# Nanobody variants against a Methylovulum DUF3718 protein

The target was a DUF3718 domain-containing protein from Methylovulum.

Target sequence: MNTAKTLLSLFALSIATGSSHAAPPALTTASFIKHELSFEQCQQSTKEIMGKMNLEIEDHGNGTIGGFGEQSVAVVNCHRLDDATYVQIAVSSQKQEAAETIMHYLTSYLRSHAGNQGTNPPGSAIKPGYPQ

Starting nanobody, with each chain numbered sequentially: EVQLVESGGGVVQPGGSLRLSCAASGFTFSYRSMYWYRQAAGIERELIASIRANGGTNYADSVKGRFTISRDNSENTMYLQMNSLRAEDTGLYYCVKLSYRLVNGGYTRRFDHWGQGTLVTVSS

Folding the sequences together gives this model.
Amino acid sequence: MNTAKTLLSLFALSIATGSSHAAPPALTTASFIKHELSFEQCQQSTKEIMGKMNLEIEDHGNGTIGGFGEQSVAVVNCHRLDDATYVQIAVSSQKQEAAETIMHYLTSYLRSHAGNQGTNPPGSAIKPGYPQ
Amino acid sequence: EVQLVESGGGVVQPGGSLRLSCAASGFTFSYRSMYWYRQAAGIERELIASIRANGGTNYADSVKGRFTISRDNSENTMYLQMNSLRAEDTGLYYCVKLSYRLVNGGYTRRFDHWGQGTLVTVSS
């Protein structure tokens, strides 16, 4: 049993396991304060837009809401302030376009609300087949 | 509290059909992917079908073309239509829900909610 056989086995095993270190996942972040958006409306609007994007939704009950696609994870934190809501968003994805698209829809939907849940931004309809 | 209740199992001859149901409660069903697992005696549980919140499906090779998973979000119910049943399809069939848990700032996927199972027996 020589070093050549061991090296070939290690190379084959490494290739077979399919390392995914070719590129790190994309990560995008945003934060903002929205005076016309209540804590409750932030949570409800976040779930609504995540649903429109066909993300799987996890509501943790404390202002934190997760959205999950095949290759993407989004989290929105809604924080109650005195007369406003502080919104933090992070999106990670194996696809740069998906991370950017998800972030765009989350921020556009939440920033465009004037304290009214259920109101869609103009042209915000999300069709099947968008990047996840 | 999450509850998953399977039904529709029974005894059927080879080549026959059964339709399994899973009634779900305690969470927003339309938000979540759902899974069917089966377990034959002496064998590890096997994932046989899944359906995403958006309706996309996946199947194990052993059941592809014979089984169809579906969901009715208005009834909080998932289904498994099993056609062309074979003796090797005999087993206990489980409805399963995935959870995403936020632990130390990271998400962990957990298959932490299982029904009690419904028995399918394929015998001549």
């Amino acid at each position: 049993m020589n070093t050549a056989k061991t090296l070939l086995s290690l190379f084959a095993l490494s290739i077979a396991t399919g390392s995914s270190h070719a590129a790190p996942p994309a990560l995008t972040t945003a934060s903002f304060i929205k005076h016309e958006l209540s804590f409750e409306q932030c949570q409800q609007s976040t779930k609504e837009i995540m649903g429109k994007m066909n993300l799987e939704i996890e509501d943790h009950g404390n202002g934190t809401i997760g959205g999950f696609g095949e290759q993407s994870v989004a989290v929105v934190n809604c924080h109650r302030l005195d007369d406003a809501t502080y919104v933090q968003i992070a999106v990670s994805s194996q696809k740069q376009e998906a991370a950017e698209t998800i972030m765009h829809y989350l921020t556009s939907y939440l920033r465009s609300h004037a304290g009214n849940q259920g109101t869609n931004p103009p042209g915000s309809a999300i069709k099947p087949g968008y990047p996840q | 509290e999450v509850q998953l209740v399977e039904s529709g199992g029974g005894v059927v001859q080879p080549g026959g059909s059964l339709r399994l149901s899973c009634a779900a409660s305690g969470f927003t069903f339309s938000y979540r992917s759902m899974y069917w697992y089966r377990q034959a005696a002496g064998i590890e549980r096997e994932l046989i079908a899944s359906i995403r919140a958006n309706g996309g499906t996946n199947y194990a090779d052993s059941v592809k073309g014979r089984f169809t998973i579906s969901r009715d979000n208005s009834e909080n119910t998932m289904y498994l239509q099993m056609n062309s049943l074979r003796a090797e399809d005999t087993g206990l069939y489980y409805c399963v829900k995935l959870s995403y848990r936020l632990v130390n700032g990271g998400y962990t996927r957990r298959f932490d909610h299982w029904g009690q199972g419904t028995l399918v027996t394929v015998s001549s």

Nothing here was measured; all structures and outcomes were computed predictions.

## CDR2, CDR1 and the target's glutamates

The first variant changed R to N at position 52 in the binder's CDR2, where the arginine lay against target E70 and formed a salt bridge with it. Predicted binding was impaired, and the start remained the running best. The model could not place the variant reliably, but a short, neutral asparagine would be expected to lose both the reach and the charge needed to pair with E70.

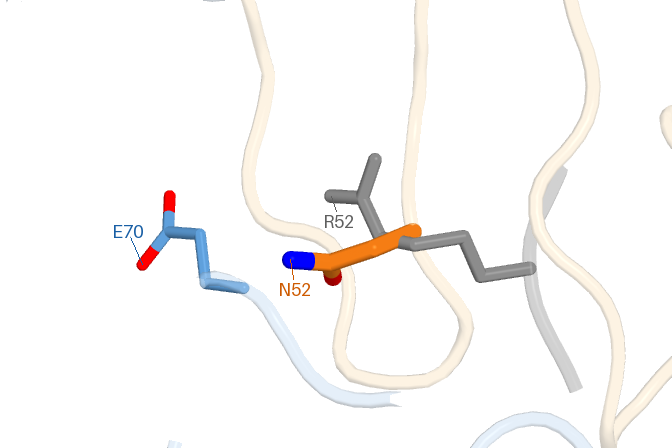
R to N at position 52 near target E70, with the old side chain gray, the new one orange and target residues blue. Here and below, any dashes link polar atoms that lie close in one sampled model; the text follows the consensus of the predictions, so the two can differ.

The next substitution was R to K at position 32 in CDR1. This arginine rested on target E56 and made salt bridges with E56 and E58. The variant was predicted to bind more tightly and became the running best. Lysine kept the same contacts while the binder's pose shifted. Its slimmer tip may have fitted the acidic pair better, though the contacts alone did not explain the gain.

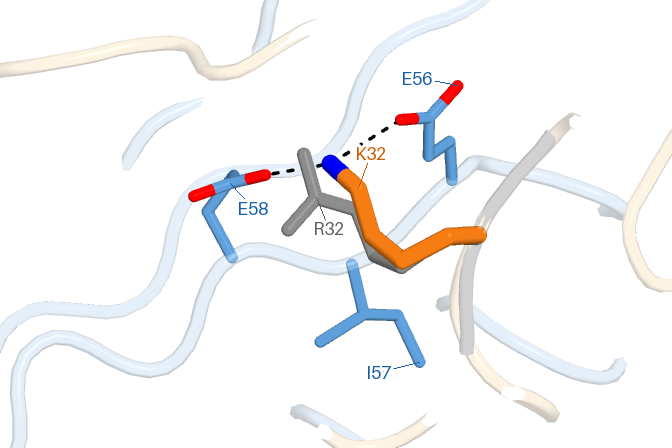
R to K at position 32 with target E56, I57 and E58, the old binder laid onto the new pose.

## Around target E56, I57 and E58

With K32 carried forward, a variant changed Y to R at position 100 in CDR3, where the tyrosine leaned on target E58 and F68. Introduced into this binder, arginine was a setback for predicted binding. It still touched F68 and added a salt bridge with E56, but the packing against E58 went and the pose moved. The new charge pair apparently did not make up for the ring's fit in this background.

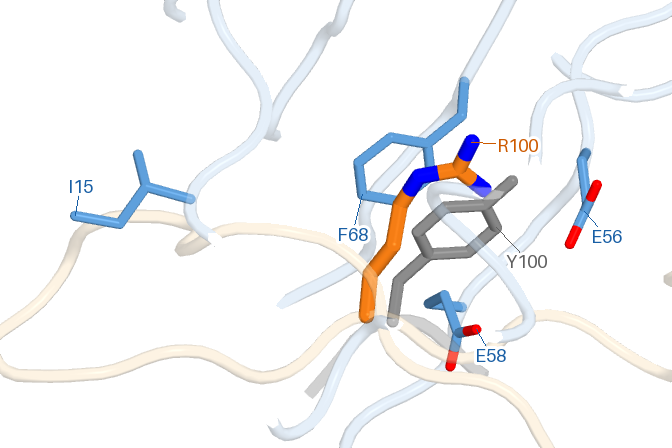
Y to R at position 100, with target E56, E58 and F68.

Another variant changed Y to L at position 100, replacing the same ring against target E58 and F68. It showed much poorer predicted binding, and no dependable pose emerged. Leucine is hydrophobic but shorter, branched and without a polar tip, so hydrophobicity alone was probably not enough for this partly acidic, partly aromatic surface.

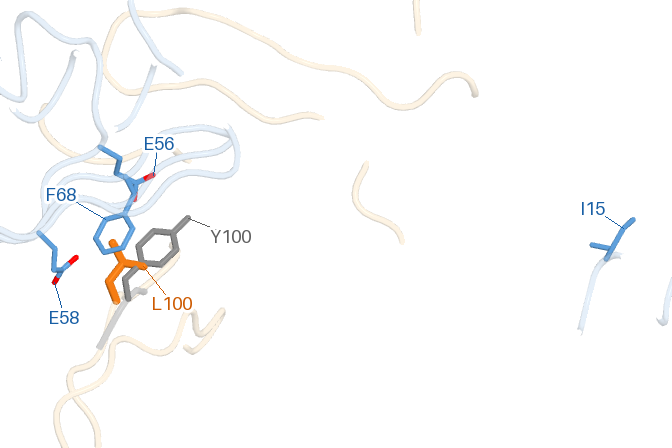
Y to L at position 100, beside target E56, E58 and F68.

Back in CDR1, K to N at position 32 replaced the lysine that bridged to target E56 and E58. Binding in the model was severely impaired, and the binder's placement became uncertain. Since both lysine and arginine had paired with these glutamates, the likely requirement was a long side chain ending in a positive charge.

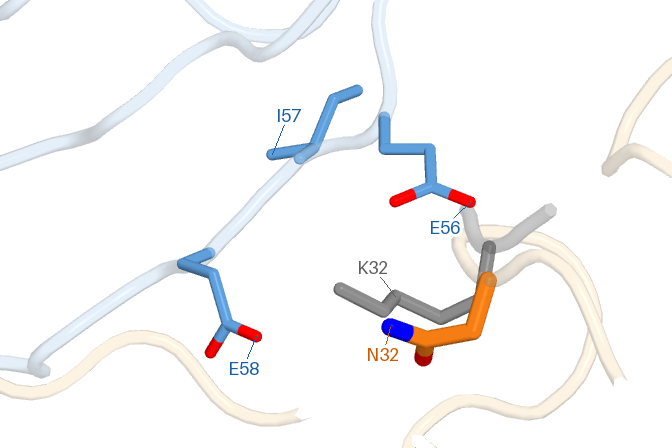
K to N at position 32, with target E56, I57 and E58.

In CDR3, L to P at position 98 altered a residue that only grazed target E56 and E58. This variant was predicted to bind more tightly, so P98 joined K32 in the running best. Proline merely brushed E56, and the pose shifted. Direct contacts did not account for the improvement; proline restricts the backbone and may have favored a useful loop shape.

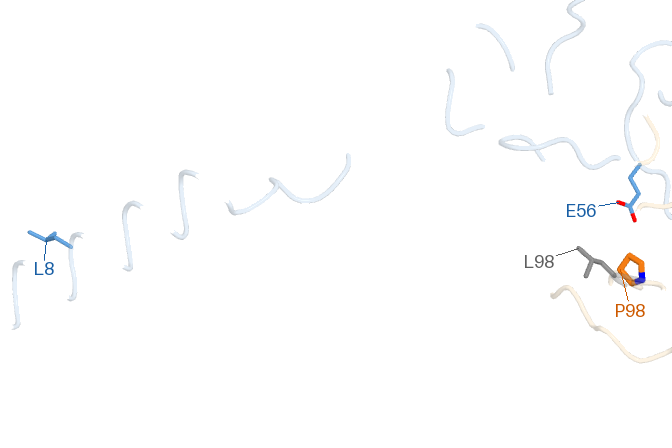
L to P at position 98, with target L8 and E56.

Next came Y to D at position 31 in CDR1. The tyrosine lay against target I57, and their backbones shared a hydrogen bond. Aspartate was a major setback for predicted binding, leaving no trustworthy pose to inspect. It presumably gave up the ring's cover over I57 while bringing a negative charge toward an already acidic strand.

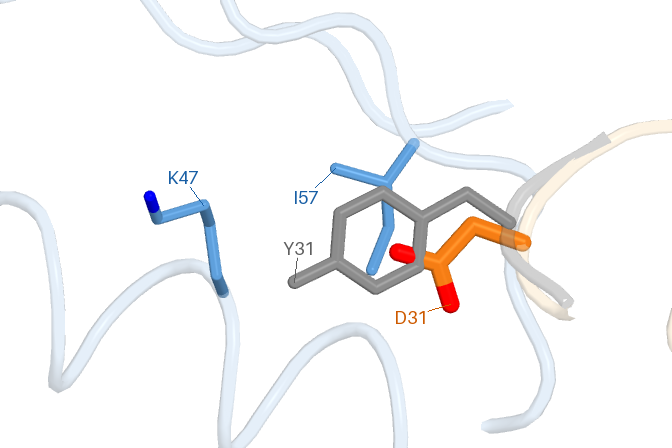
Y to D at position 31 with target K47 and I57, the variant laid onto the earlier design's pose.

Changing K to R at position 32 restored the starting residue, now alongside P98. The lysine had rested on target E56 and formed salt bridges with E56 and E58. The variant showed poorer predicted binding, so K32 stayed. Arginine kept the bridges but no longer nestled against E56, while binder Y100 gained a hydrogen bond to that glutamate. Lysine had now been preferred in both backgrounds, suggesting that shape mattered as well as charge.

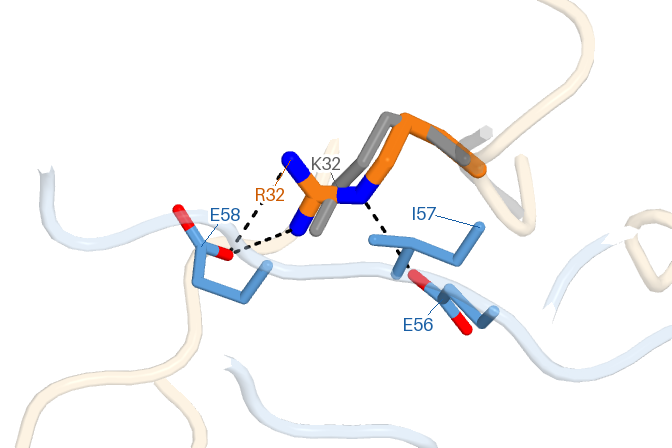
K to R at position 32, beside target E56, I57 and E58.

## The aromatic residues of CDR3

A further variant changed Y to W at position 100. In the running best, this tyrosine contacted target E56, E58 and F68, with a backbone hydrogen bond to E58. Predicted binding was essentially preserved, and Y100 was retained. Tryptophan kept the E58 and F68 interactions and hydrogen-bonded to E56, while binder S33 lost its backbone hydrogen bond to E56. Either large ring seemed able to cover the surface, with the polar changes perhaps cancelling out.

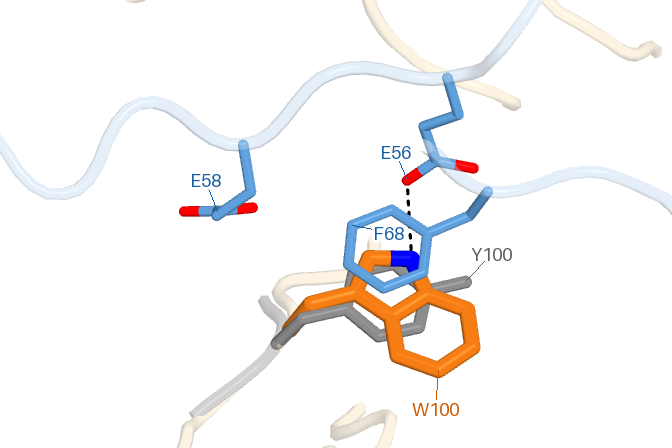
Y to W at position 100, with target E56, E58 and F68.

The substitution Y to F at position 107 removed a single hydroxyl. The tyrosine hydrogen-bonded to target H60 and sat against H60, G66, F68, V73 and V75. The variant was predicted to bind far more loosely, and the model could not settle on its placement. Because phenylalanine retains the ring, the result pointed to the hydroxyl, whose bond to H60 may have held the side chain in position on this largely hydrophobic patch.

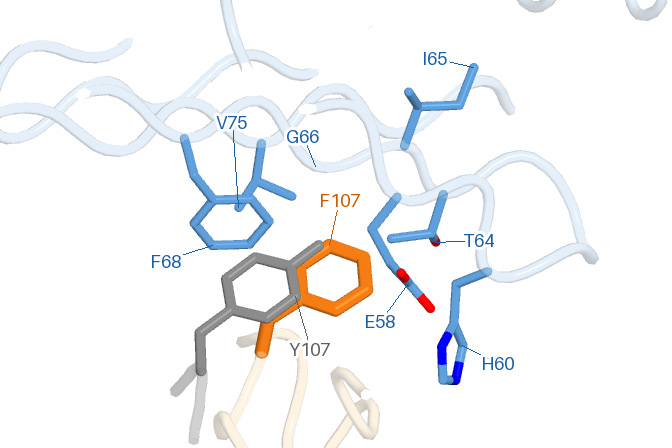
Y to F at position 107, among target residues including H60, G66, F68 and V75.

## CDR1 and CDR2 along target N54 to I57

In CDR1, S to L at position 33 replaced a serine that hydrogen-bonded to target E56 through both its side chain and its backbone. In this binder, leucine was a large setback for computed binding. It made only glancing contact with E56, although binder Y100 picked up a hydrogen bond there. A bulky nonpolar group was probably a poor substitute for a small hydroxyl beside a carboxylate.

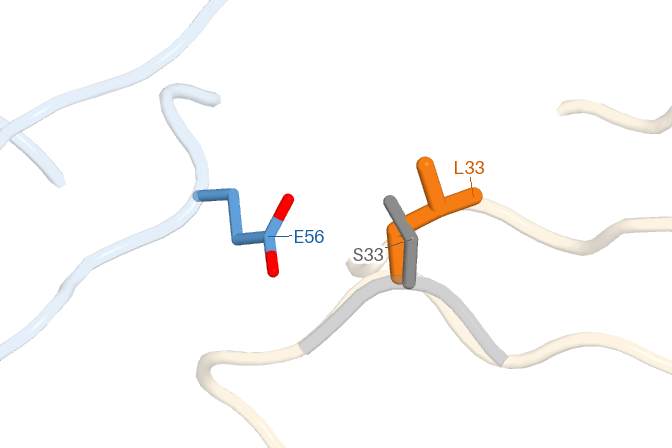
S to L at position 33, next to target E56.

In CDR2, A to V at position 53 enlarged a residue that scarcely reached target E56. The variant showed much better predicted binding and became the running best, carrying K32, V53 and P98. Valine fitted against target N54 and E56, while binder S33 lost its backbone hydrogen bond to E56. The added methyl groups likely filled spare room at the interface, outweighing the lost bond.

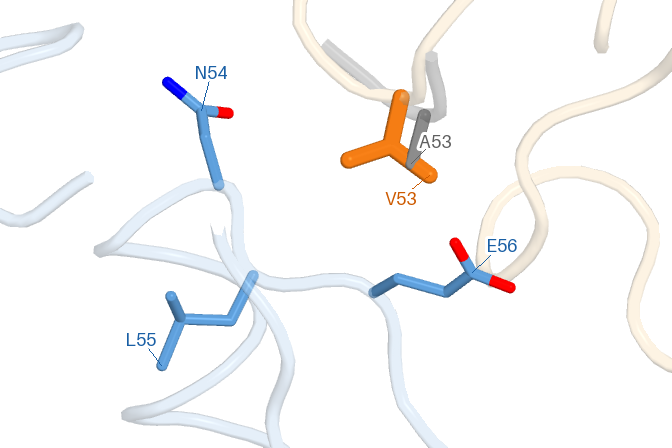
A to V at position 53, with target N54, L55 and E56.

On that background came Y to I at position 31. The tyrosine now touched target K47 as well as I57, and still made its backbone hydrogen bond with I57. Modelled binding was impaired. Isoleucine preserved the I57 interactions but lost K47; elsewhere, binder Y100 and the S33 backbone gained hydrogen bonds to target E56. A nonpolar residue seemed more tolerable here than aspartate had been, but reaching from the target's strand to K47 on its helix probably took the longer ring.

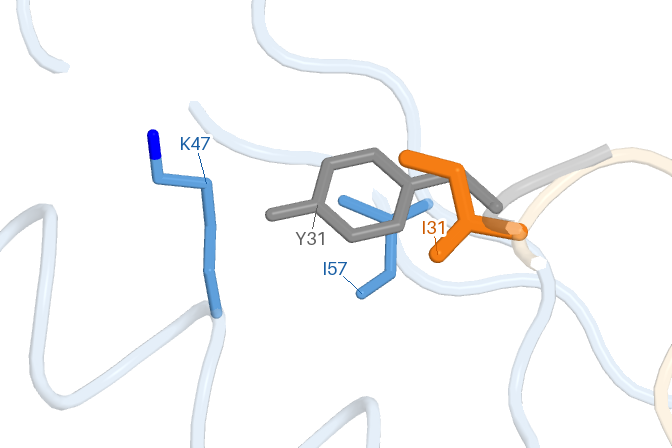
Y to I at position 31, beside target K47 and I57.

## CDR3 and the surface around target F68

Another variant changed Y to I at position 107, where the tyrosine bonded to target H60 and covered H60, G66, F68, V73 and V75. It was predicted to bind much more loosely than the running best. Isoleucine reached only F68 and V73 and had no hydrogen bond to H60. The compact, branched side chain apparently replaced neither the breadth of the ring nor its polar tip.

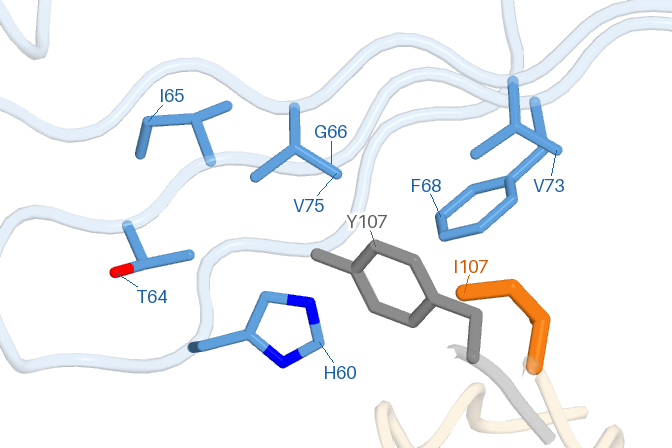
Y to I at position 107, among target residues including H60, F68, V73 and V75.

The substitution Y to R at position 100 then returned, this time with V53 and P98 present. The tyrosine lay against target E56, E58 and F68 and made a backbone hydrogen bond to E58. Here arginine was a roughly neutral change for predicted binding, and was not carried forward. It formed a salt bridge with E56 and kept the E58 and F68 interactions, while binder S33 regained its backbone bond to E56. Retaining contact with E58 may explain why the earlier penalty disappeared, a reminder that a substitution's effect can depend on its neighbors.

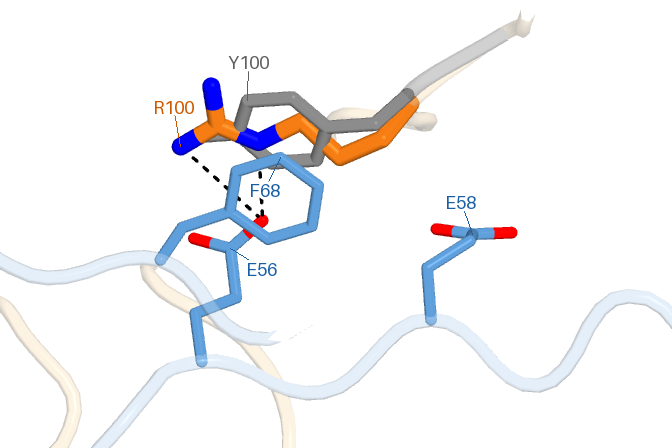
Y to R at position 100, alongside target E56, E58 and F68.

Y to W at position 100 was also repeated in this background, replacing the same tyrosine against target E56, E58 and F68. The variant showed about unchanged predicted binding, and Y100 stayed. Tryptophan again hydrogen-bonded to E56 and maintained the E58 and F68 interactions. Binder S33 recovered its backbone bond to E56, and binder V53 reached target L55. These additions brought no clear benefit, suggesting that tyrosine already served the site about as well.

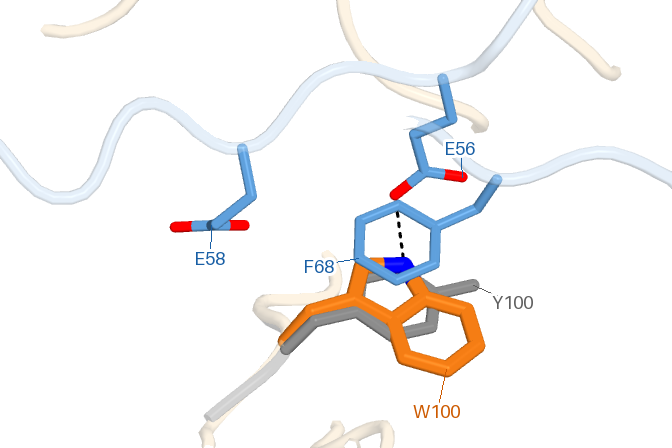
Y to W at position 100, alongside target E56, E58 and F68.

Changing Y to S at position 107 put a small hydroxyl-bearing residue in place of the tyrosine that bonded to target H60 and spread across G66, F68, V73 and V75. Predicted binding was greatly impaired. Serine only skimmed F68, and other contacts rearranged: binder K32 lost its salt bridge with target E56 and bonded to the I57 backbone, binder Y100 lost its backbone bond to target E58, and binder L102 came against target H60. The hydroxyl seemed useful only with a ring to carry it out to H60 and fill the space between.

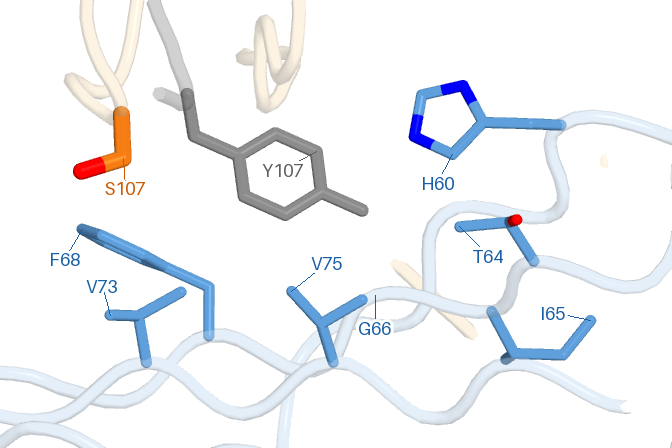
Y to S at position 107, among target residues including H60, G66, F68 and V73.

## What this target wants from a binder

The best design overall combined R to K at position 32, A to V at position 53 and L to P at position 98. It was predicted to bind far better than the start, and its interface was modelled with confidence.

Final sequence: EVQLVESGGGVVQPGGSLRLSCAASGFTFSYKSMYWYRQAAGIERELIASIRVNGGTNYADSVKGRFTISRDNSENTMYLQMNSLRAEDTGLYYCVKPSYRLVNGGYTRRFDHWGQGTLVTVSS

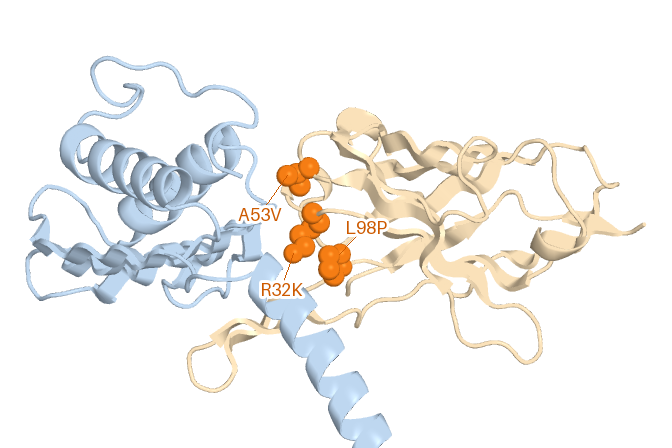
The whole final complex, with the target pale blue, the binder pale orange and the side chains that differ from the start as orange spheres.

The predictions favored positive charge and small polar groups facing the target's glutamates. That meant lysine ahead of arginine at binder position 32 for E56 and E58, serine at 33 to hydrogen-bond to E56, and arginine at 52 for E70. Close packing also appeared to count, with valine at 53 doing much better than alanine against target N54 and E56. Proline was preferred at 98, possibly for its effect on loop shape.

Aromatic residues carried much of the remaining interface. Binder position 107 favored tyrosine over every alternative tried, with its ring on the patch around target F68 and its hydroxyl available to H60. Position 31 favored a tyrosine spanning target K47 and I57. Position 100 was more accommodating, accepting tyrosine, tryptophan or, in the final background, arginine, all large side chains with a flat group and some polarity.

The changes to avoid, on these predictions, were asparagine in place of the positive charge at 32 or 52, aspartate or isoleucine at 31, leucine at 33 or 100, and the loss of either the ring or the hydroxyl at 107.